Q: The target is the CYTH domain of inorganic triphosphatase from Haemophilus influenzae, with this sequence: LQEIELKLAISPQIGIELPQYLAKFTILEHQNLFLGNTYYDYPDHFLAKQKMGLRIRQEDQELTLTLKTNGKVVSGLHSRPEYNLPLIEKETPTNAQLRGLYPFEQLPSSTLQPIFSTDFNRTFWLVEFQQSKIEVAFDQGKIIAGEYEQPISEIEFELKSGNVQDLFDFVETLPFERDIYFSSASKAKRGYLLGSKQ

The starting design is a 63-residue minibinder: YKFPYSLVPSDGNEILVIVDIKKDEDDSDEDIAKKIREGFVLALRIMRDAYNKGIDLTVETYV

In silico complex, binder last:
Amino acid sequence: LQEIELKLAISPQIGIELPQYLAKFTILEHQNLFLGNTYYDYPDHFLAKQKMGLRIRQEDQELTLTLKTNGKVVSGLHSRPEYNLPLIEKETPTNAQLRGLYPFEQLPSSTLQPIFSTDFNRTFWLVEFQQSKIEVAFDQGKIIAGEYEQPISEIEFELKSGNVQDLFDFVETLPFERDIYFSSASKAKRGYLLGSKQ
Amino acid sequence: YKFPYSLVPSDGNEILVIVDIKKDEDDSDEDIAKKIREGFVLALRIMRDAYNKGIDLTVETYV
């Protein structure tokens, strides 16, 4: 199934206020986790040119190679297919691994290299709202590209089950009147832009 | 308080709607908060309407 989500850029203060607001709803699940990510591409940015993102995500002891592909944007909602491969060790991904994830017609002969990383805490809540279950995720941390850093402070609302109208209704209930903006830029896009300053 | 918006072509051949929230020199903190809330609600309603009509667009807000 397609992921259906809305993303908001927020100040850290909004993130501090979010748990108090969410306590008014039925919370089916609530967790906090740290996510470390390293993004890879070829020297010529072959993957980025196709609007793809390749990363190794570390969550505690678990490592996952993820390829996000150019999906559809349906009526302002973001949906990007992703392909995952569990890893034993954090090593530079290979062309063989990429071919196992996605049917590439041809890959560059060059070696993948790290381009940027993101390190952030994710706090999420699975909220029951009307006919739907909505995941609310607050990400706080940074994007790192060489000597440059950029903060991450954003909320994502993902429809896990039910209907999209509930998702829109839920987001409209948010009481915040400051420091809250709809944003289309992915963490990966921001990472590439930050890295280009080198 | 009127919130202007514009249509800007995006990278994916989709429409980008920009909701530009303009602060006036005479705005109090309360005036600004109201404008931000109105822009947020407008952006959300544009996305909902586009979804119901099957229109491909993305909305961003700025202050």

Where does it sit on the target?

A: All structures and binding effects here are computed predictions, not experimental measurements. The site centres on a hydrophobic patch formed by target L6, L8, F168, V171, I180 and F182, bordered by acidic D169 and E172 and by the stretch from V73 to L77. The binder lays its helix across this patch, while its third strand makes backbone hydrogen bonds with target G76 and F182.

Q: With the starting design as the baseline, does K23I raise, lower or preserve binding?

A: It lowers predicted binding, so it is dropped. Neither side chain at this binder loop position has a lasting contact with the target. Elsewhere, hydrogen bonds to target S75 and G76 disappear while others form to F168 and F176, so any effect seems indirect.

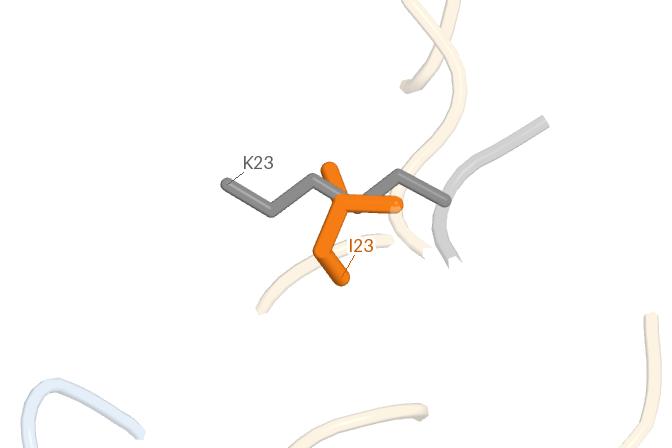
Binder replacement K23I, old side chain gray and new one orange, with no target residue (blue in close-ups) near enough to draw. Here and below, any dashes link polar atoms that lie close in one sampled model; some don't hold up in repeat predictions, and the text doesn't count them.

Q: Will the target be bound less tightly after E14T?

A: No, about equally tightly in the prediction, and the baseline stays. In the binder's second strand, glutamate rests against target V73, which the shorter threonine only grazes. That contact appears to matter little.

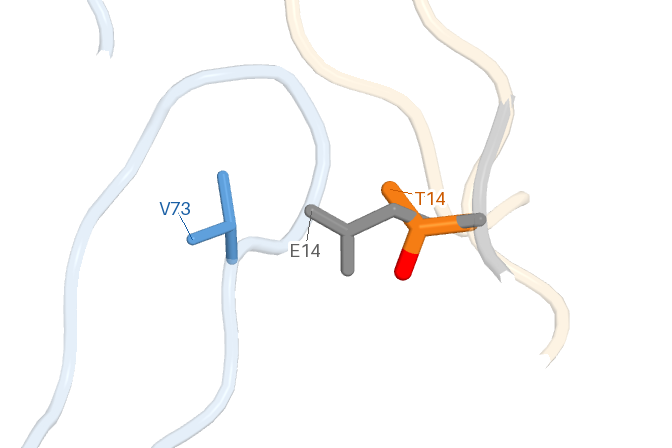
E14T beside target V73.

Q: Which binds more tightly, the R48I/Y51I variant or the baseline?

A: The baseline, by a large predicted margin. On the binder helix, R48 forms salt bridges with target D169 and E172 and a hydrogen bond with Q165, while Y51 lies against target L77, V164 and F168. The variant cannot be placed reliably, so its contacts are unknown. Isoleucine offers neither a charge nor a broad ring, but this step cannot separate those losses.

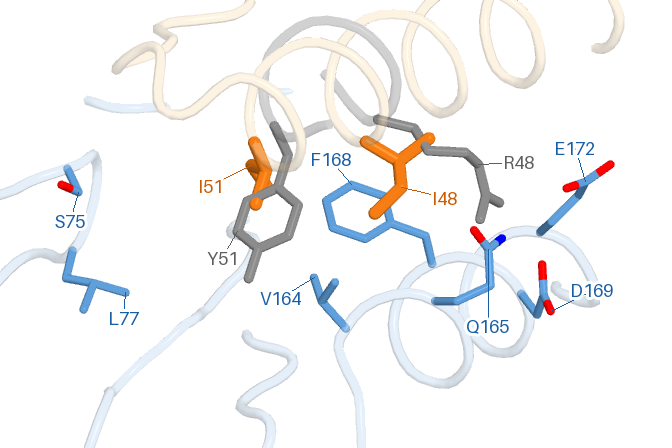
R48I/Y51I with target S75, L77, V164, Q165, F168, D169 and E172.

Q: What's the binding outcome of E14W/V63Q?

A: A predicted reduction, and neither is kept. Binder E14 originally meets target V73, and the binder's terminal V63 meets target Y181. With a bulky tryptophan and a polar glutamine in their place, the binding arrangement is too uncertain for contacts to explain the decline.

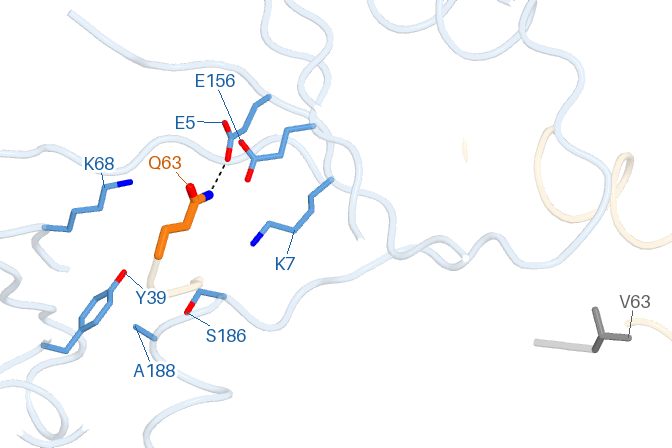
V63Q, with the old binder laid onto the new pose, near target E5, K7, Y39, K68, E156, S186 and A188.

Q: Is the interaction likely to be reinforced by L44V/I55A/D56I/V63F?

A: No, it is predicted to be undermined, and the set is dropped. On the binder helix, valine keeps L44's contacts with target F168 and F182 but no longer reaches V171 or E172. Binder A55 gains backbone hydrogen bonds with target S75 and G76, binder I56 meets target V73, and binder F63 stays on target Y181. Poorer filling of the central patch may outweigh the gains, though no replacement is isolated.

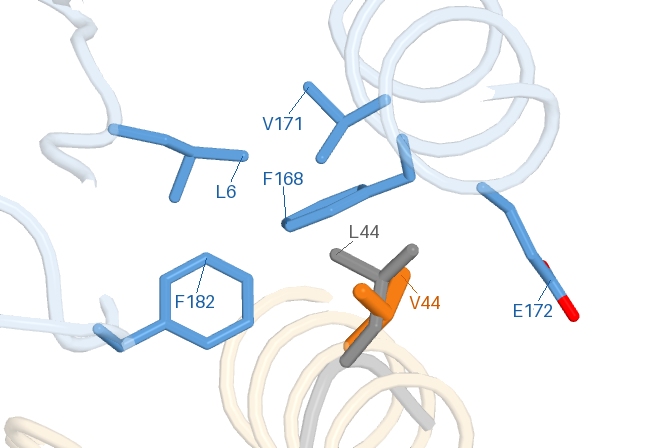
L44V among target L6, F168, V171, E172 and F182.

Q: Is E14T/K23I/A33S/Y62K tolerated without loss of affinity?

A: Yes, and predicted affinity even improves slightly, making this the baseline. Binder T14 rests on target V73, and S33 in the helix brushes target R178 as well as E177, which alanine already grazes. Binder positions 23 and 62 make no lasting contact before or after. These small changes give no clear explanation, but K23I, unfavorable alone, is acceptable in this company.

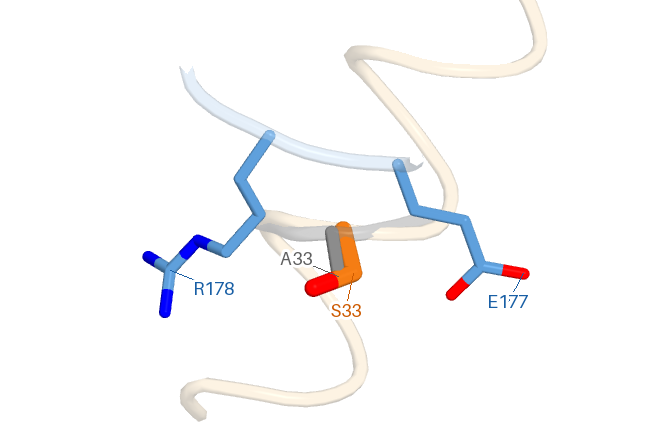
A33S near target E177 and R178.

Q: Does I36T/T58P raise, lower or preserve binding?

A: It raises predicted binding, and both replacements carry forward. On the binder helix, I36 lies against target E177 and R178, whereas threonine keeps only E177. A smaller, polar side chain may suit this charged loop better. In the third strand, proline loosens position 58's contact with target S184. This step alone cannot assign the credit.

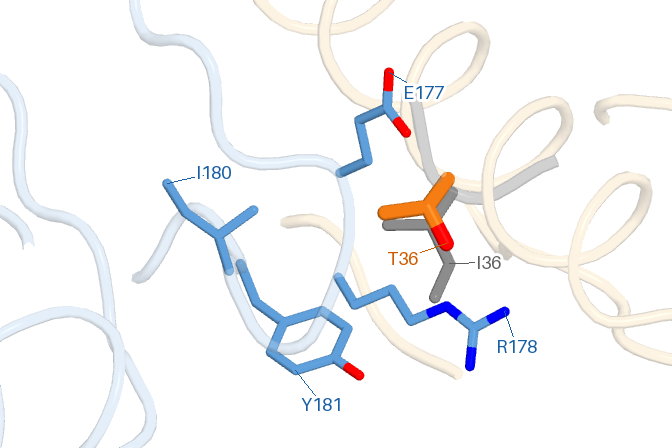
I36T with target E177, R178, I180 and Y181.

Q: Will the target be bound less tightly after S6T/P58T?

A: No, slightly more tightly by prediction, so this becomes the baseline. Binder position 6, in the first strand, stays out of the interface. The restored T58 leans on target V73, whereas proline only skims target S184. Threonine generally fits a strand better than proline, which may help, although S6T could also contribute.

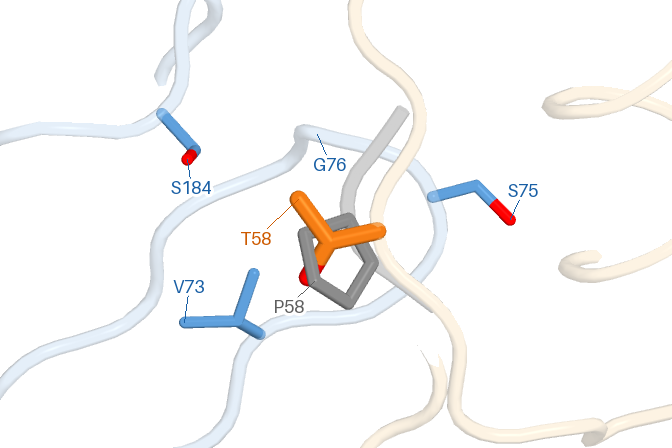
P58T with target V73, S75, G76 and S184.

Q: Compare I46L/M47Q/D56I/T61F with the baseline: which binds more tightly?

A: The baseline is predicted to, by far. Binder M47 reaches from the helix to target L6, F168 and F182. Glutamine gains hydrogen bonds to target S75 and G76 but loses L6, and it brings a polar amide to a greasy patch. In the third strand, F61 touches target Y181 and F182 but lacks T61's hydrogen bonds to the F182 backbone. Either change could be costly, while binder positions 46 and 56 have little or no contact in either form.

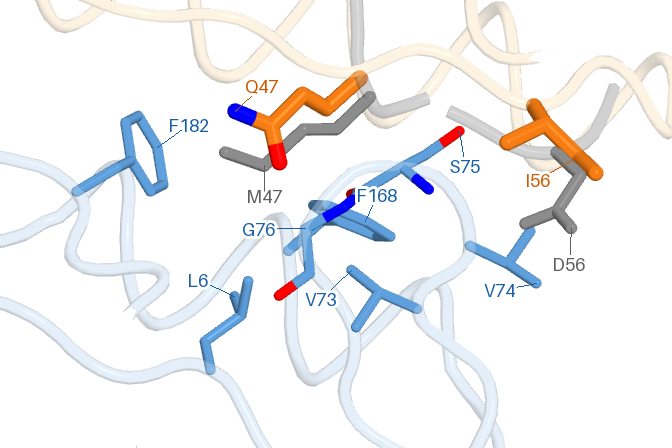
M47Q/D56I with target L6, V73, V74, S75, G76, F168 and F182.

Q: What's the binding outcome of T36I?

A: A predicted reduction, so T36 stays. Isoleucine regains target R178 alongside E177, while binder I21 loses target Y181. This reversal isolates position 36 and supports threonine as a source of the earlier gain. Touching more of a charged loop with a hydrophobic side chain apparently does not pay.

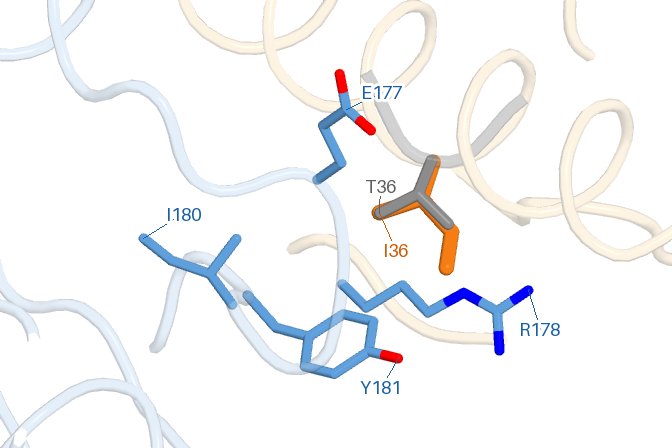
T36I with target E177, R178, I180 and Y181.

Q: Is the interaction likely to be reinforced by A43I?

A: No, it is expected to stay much as it is, and the baseline keeps alanine. Both side chains reach from the binder helix to target F182. The extra bulk finds no new partner, and the contacts gained and lost elsewhere bring no evident net benefit.

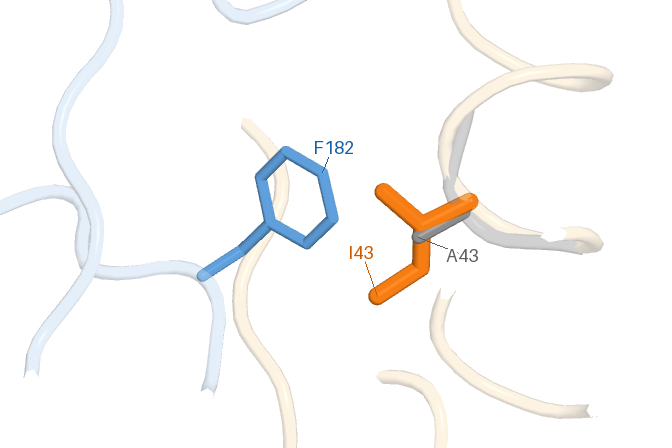
A43I beside target F182.

Q: Is T36M/M47N/A50F/V59S tolerated without loss of affinity?

A: No, predicted affinity falls sharply, and the set is dropped. Binder N47 hydrogen-bonds to target S75 and G76 but loses methionine's contacts with L6 and F168. Binder M36 trades target E177 for R178, F50 only grazes target S75 as alanine does, and S59 loses valine's faint contacts. The whole binder also shifts. A polar residue at 47 again accompanies a large loss, though the other replacements may share the blame.

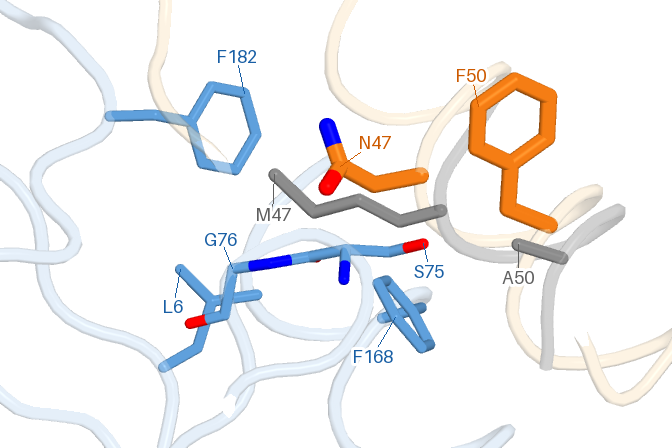
M47N/A50F with target L6, S75, G76, F168 and F182.

Q: Does T61V/V63I raise, lower or preserve binding?

A: It greatly lowers predicted binding, so the baseline stands. Valine resembles threonine in shape but has no hydroxyl. Binder V61 touches target F182, yet T61's hydrogen bonds to that residue vanish, including the backbone pairing. Binder I63 also sits more loosely on target Y181 than valine does. The hydroxyl may help pin the strand to the target, although T61V is not tested alone.

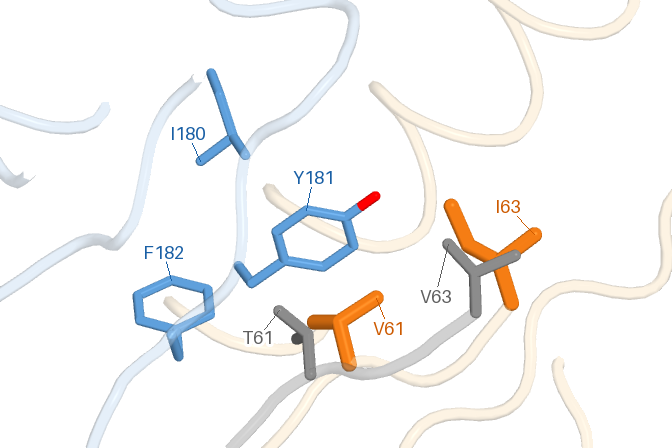
T61V/V63I with target I180, Y181 and F182.

Q: Will the target be bound less tightly after F40I?

A: Yes, less tightly in the model, so F40 stays. Its ring extends from the binder helix to target L8, V171, I180 and F182, while isoleucine reaches only I180 and F182. Hydrophobicity alone seems insufficient, and the pocket probably needs the ring's length and breadth.

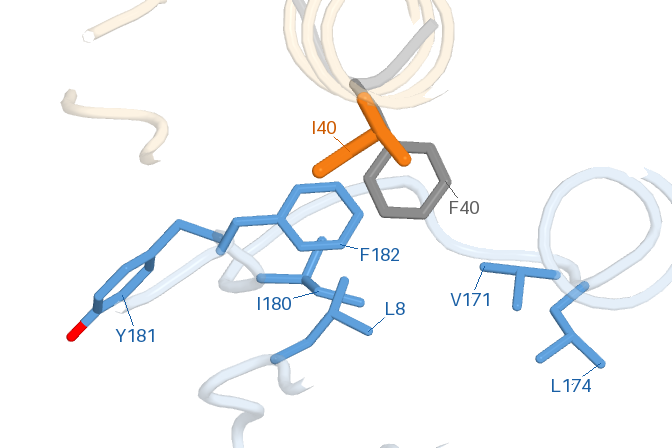
F40I among target L8, V171, L174, I180, Y181 and F182.

Q: Which binds more tightly, the R48V variant or the baseline?

A: Neither; the predictions look equivalent, and R48 remains. Valine gives up the salt bridges with target D169 and E172 but still touches F168. Those bridges may add little net benefit, as is common where water competes for charges. This points toward Y51 as the costlier loss in R48I/Y51I, although both the replacement and the background differ.

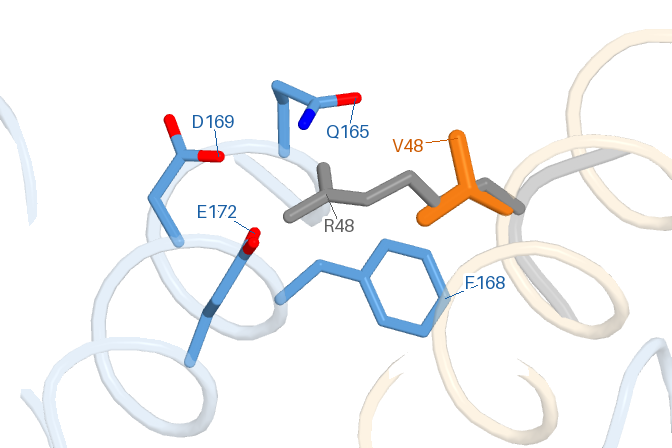
R48V with target Q165, F168, D169 and E172.

Q: What's the binding outcome of D56N?

A: A slight predicted improvement, which joins the baseline. In the binder's third strand, aspartate grazes target V73 and V74, and asparagine grazes only V74. The replacement removes a negative charge with little change in size, but the contacts do not explain the gain.

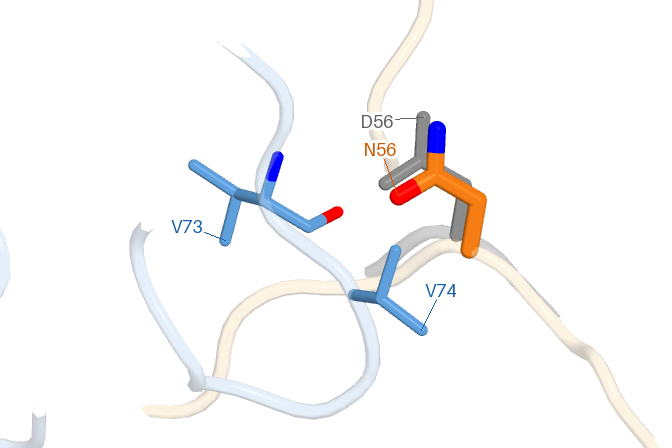
D56N near target V73 and V74.

Q: Is the interaction likely to be reinforced by L7I/E30D/L42Y/V63D?

A: No, it is predicted to be about the same, and none is kept. Binder position 7 in the first strand and positions 30 and 42 in the helix stay clear of the target. Binder D63 keeps valine's contact with target Y181 and adds a hydrogen bond to it, while binder D11 gains a salt bridge with target K51. These additions yield no apparent advantage.

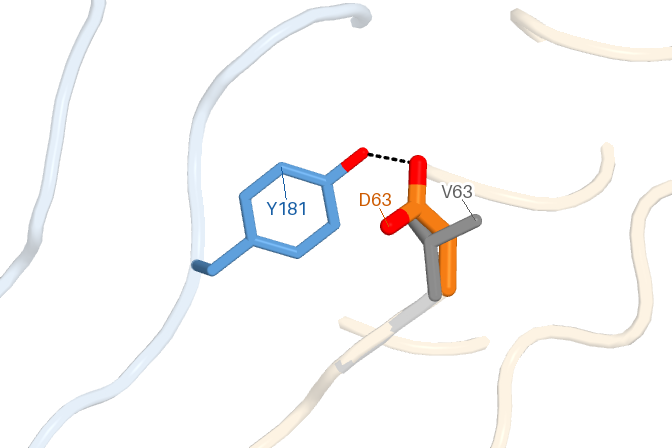
V63D beside target Y181.

Q: Is L57T tolerated without loss of affinity?

A: Yes, with predicted affinity essentially unchanged, so the baseline keeps leucine. Either residue in the binder's third strand pairs with target S75 and G76 through backbone hydrogen bonds, which probably explains why the side chain can change.

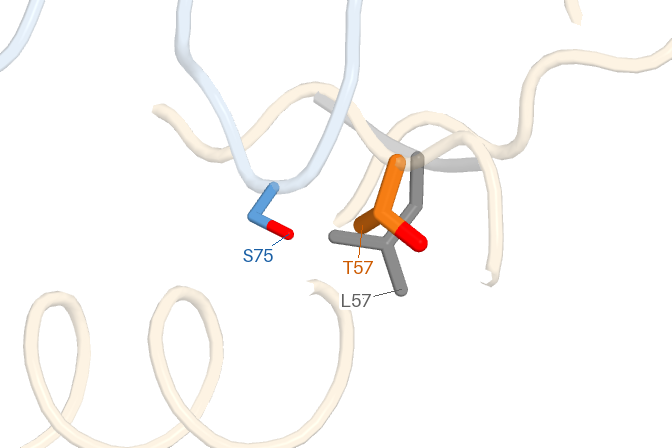
L57T beside target S75.

Q: Which design is best overall?

A: The one carrying S6T/E14T/K23I/A33S/I36T/D56N/Y62K, with position 58 back at its original threonine. It is predicted to bind far better than the start, with moderate confidence in the modelled interface. Its sequence is: YKFPYTLVPSDGNTILVIVDIKIDEDDSDEDISKKTREGFVLALRIMRDAYNKGINLTVETKV

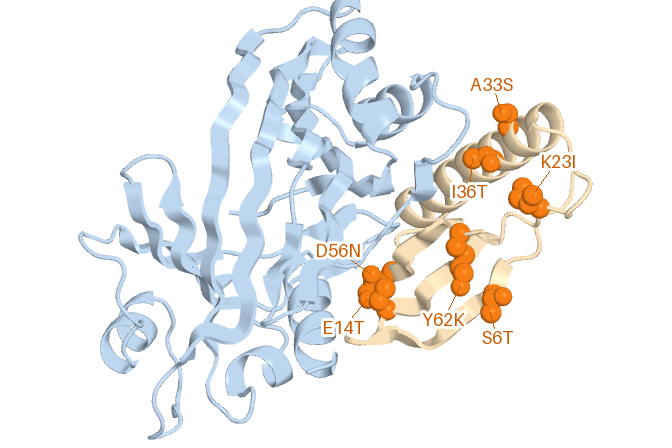
The final complex, with the target pale blue, the binder pale orange and side chains that differ from the start as orange spheres.

Q: What does this target want from a binder?

A: The predictions favor a helix that covers the patch around target F168 and F182 with large, mostly hydrophobic side chains: binder F40, L44, M47 and Y51. The case for the ring at 40 is direct, while the others rest on combined replacements. They also favor a strand hydrogen-bonded to the target backbone, through binder position 57 at target S75 and G76, and through binder T61 at target F182.

At the rim, threonine is preferred to isoleucine at binder position 36, and asparagine slightly to aspartate at 56. Binder positions 43, 48 and 57 accept some change. The predictions argue against shrinking the central hydrophobic side chains, making position 47 polar, or giving up the hydroxyl at 61, even when new contacts appear elsewhere.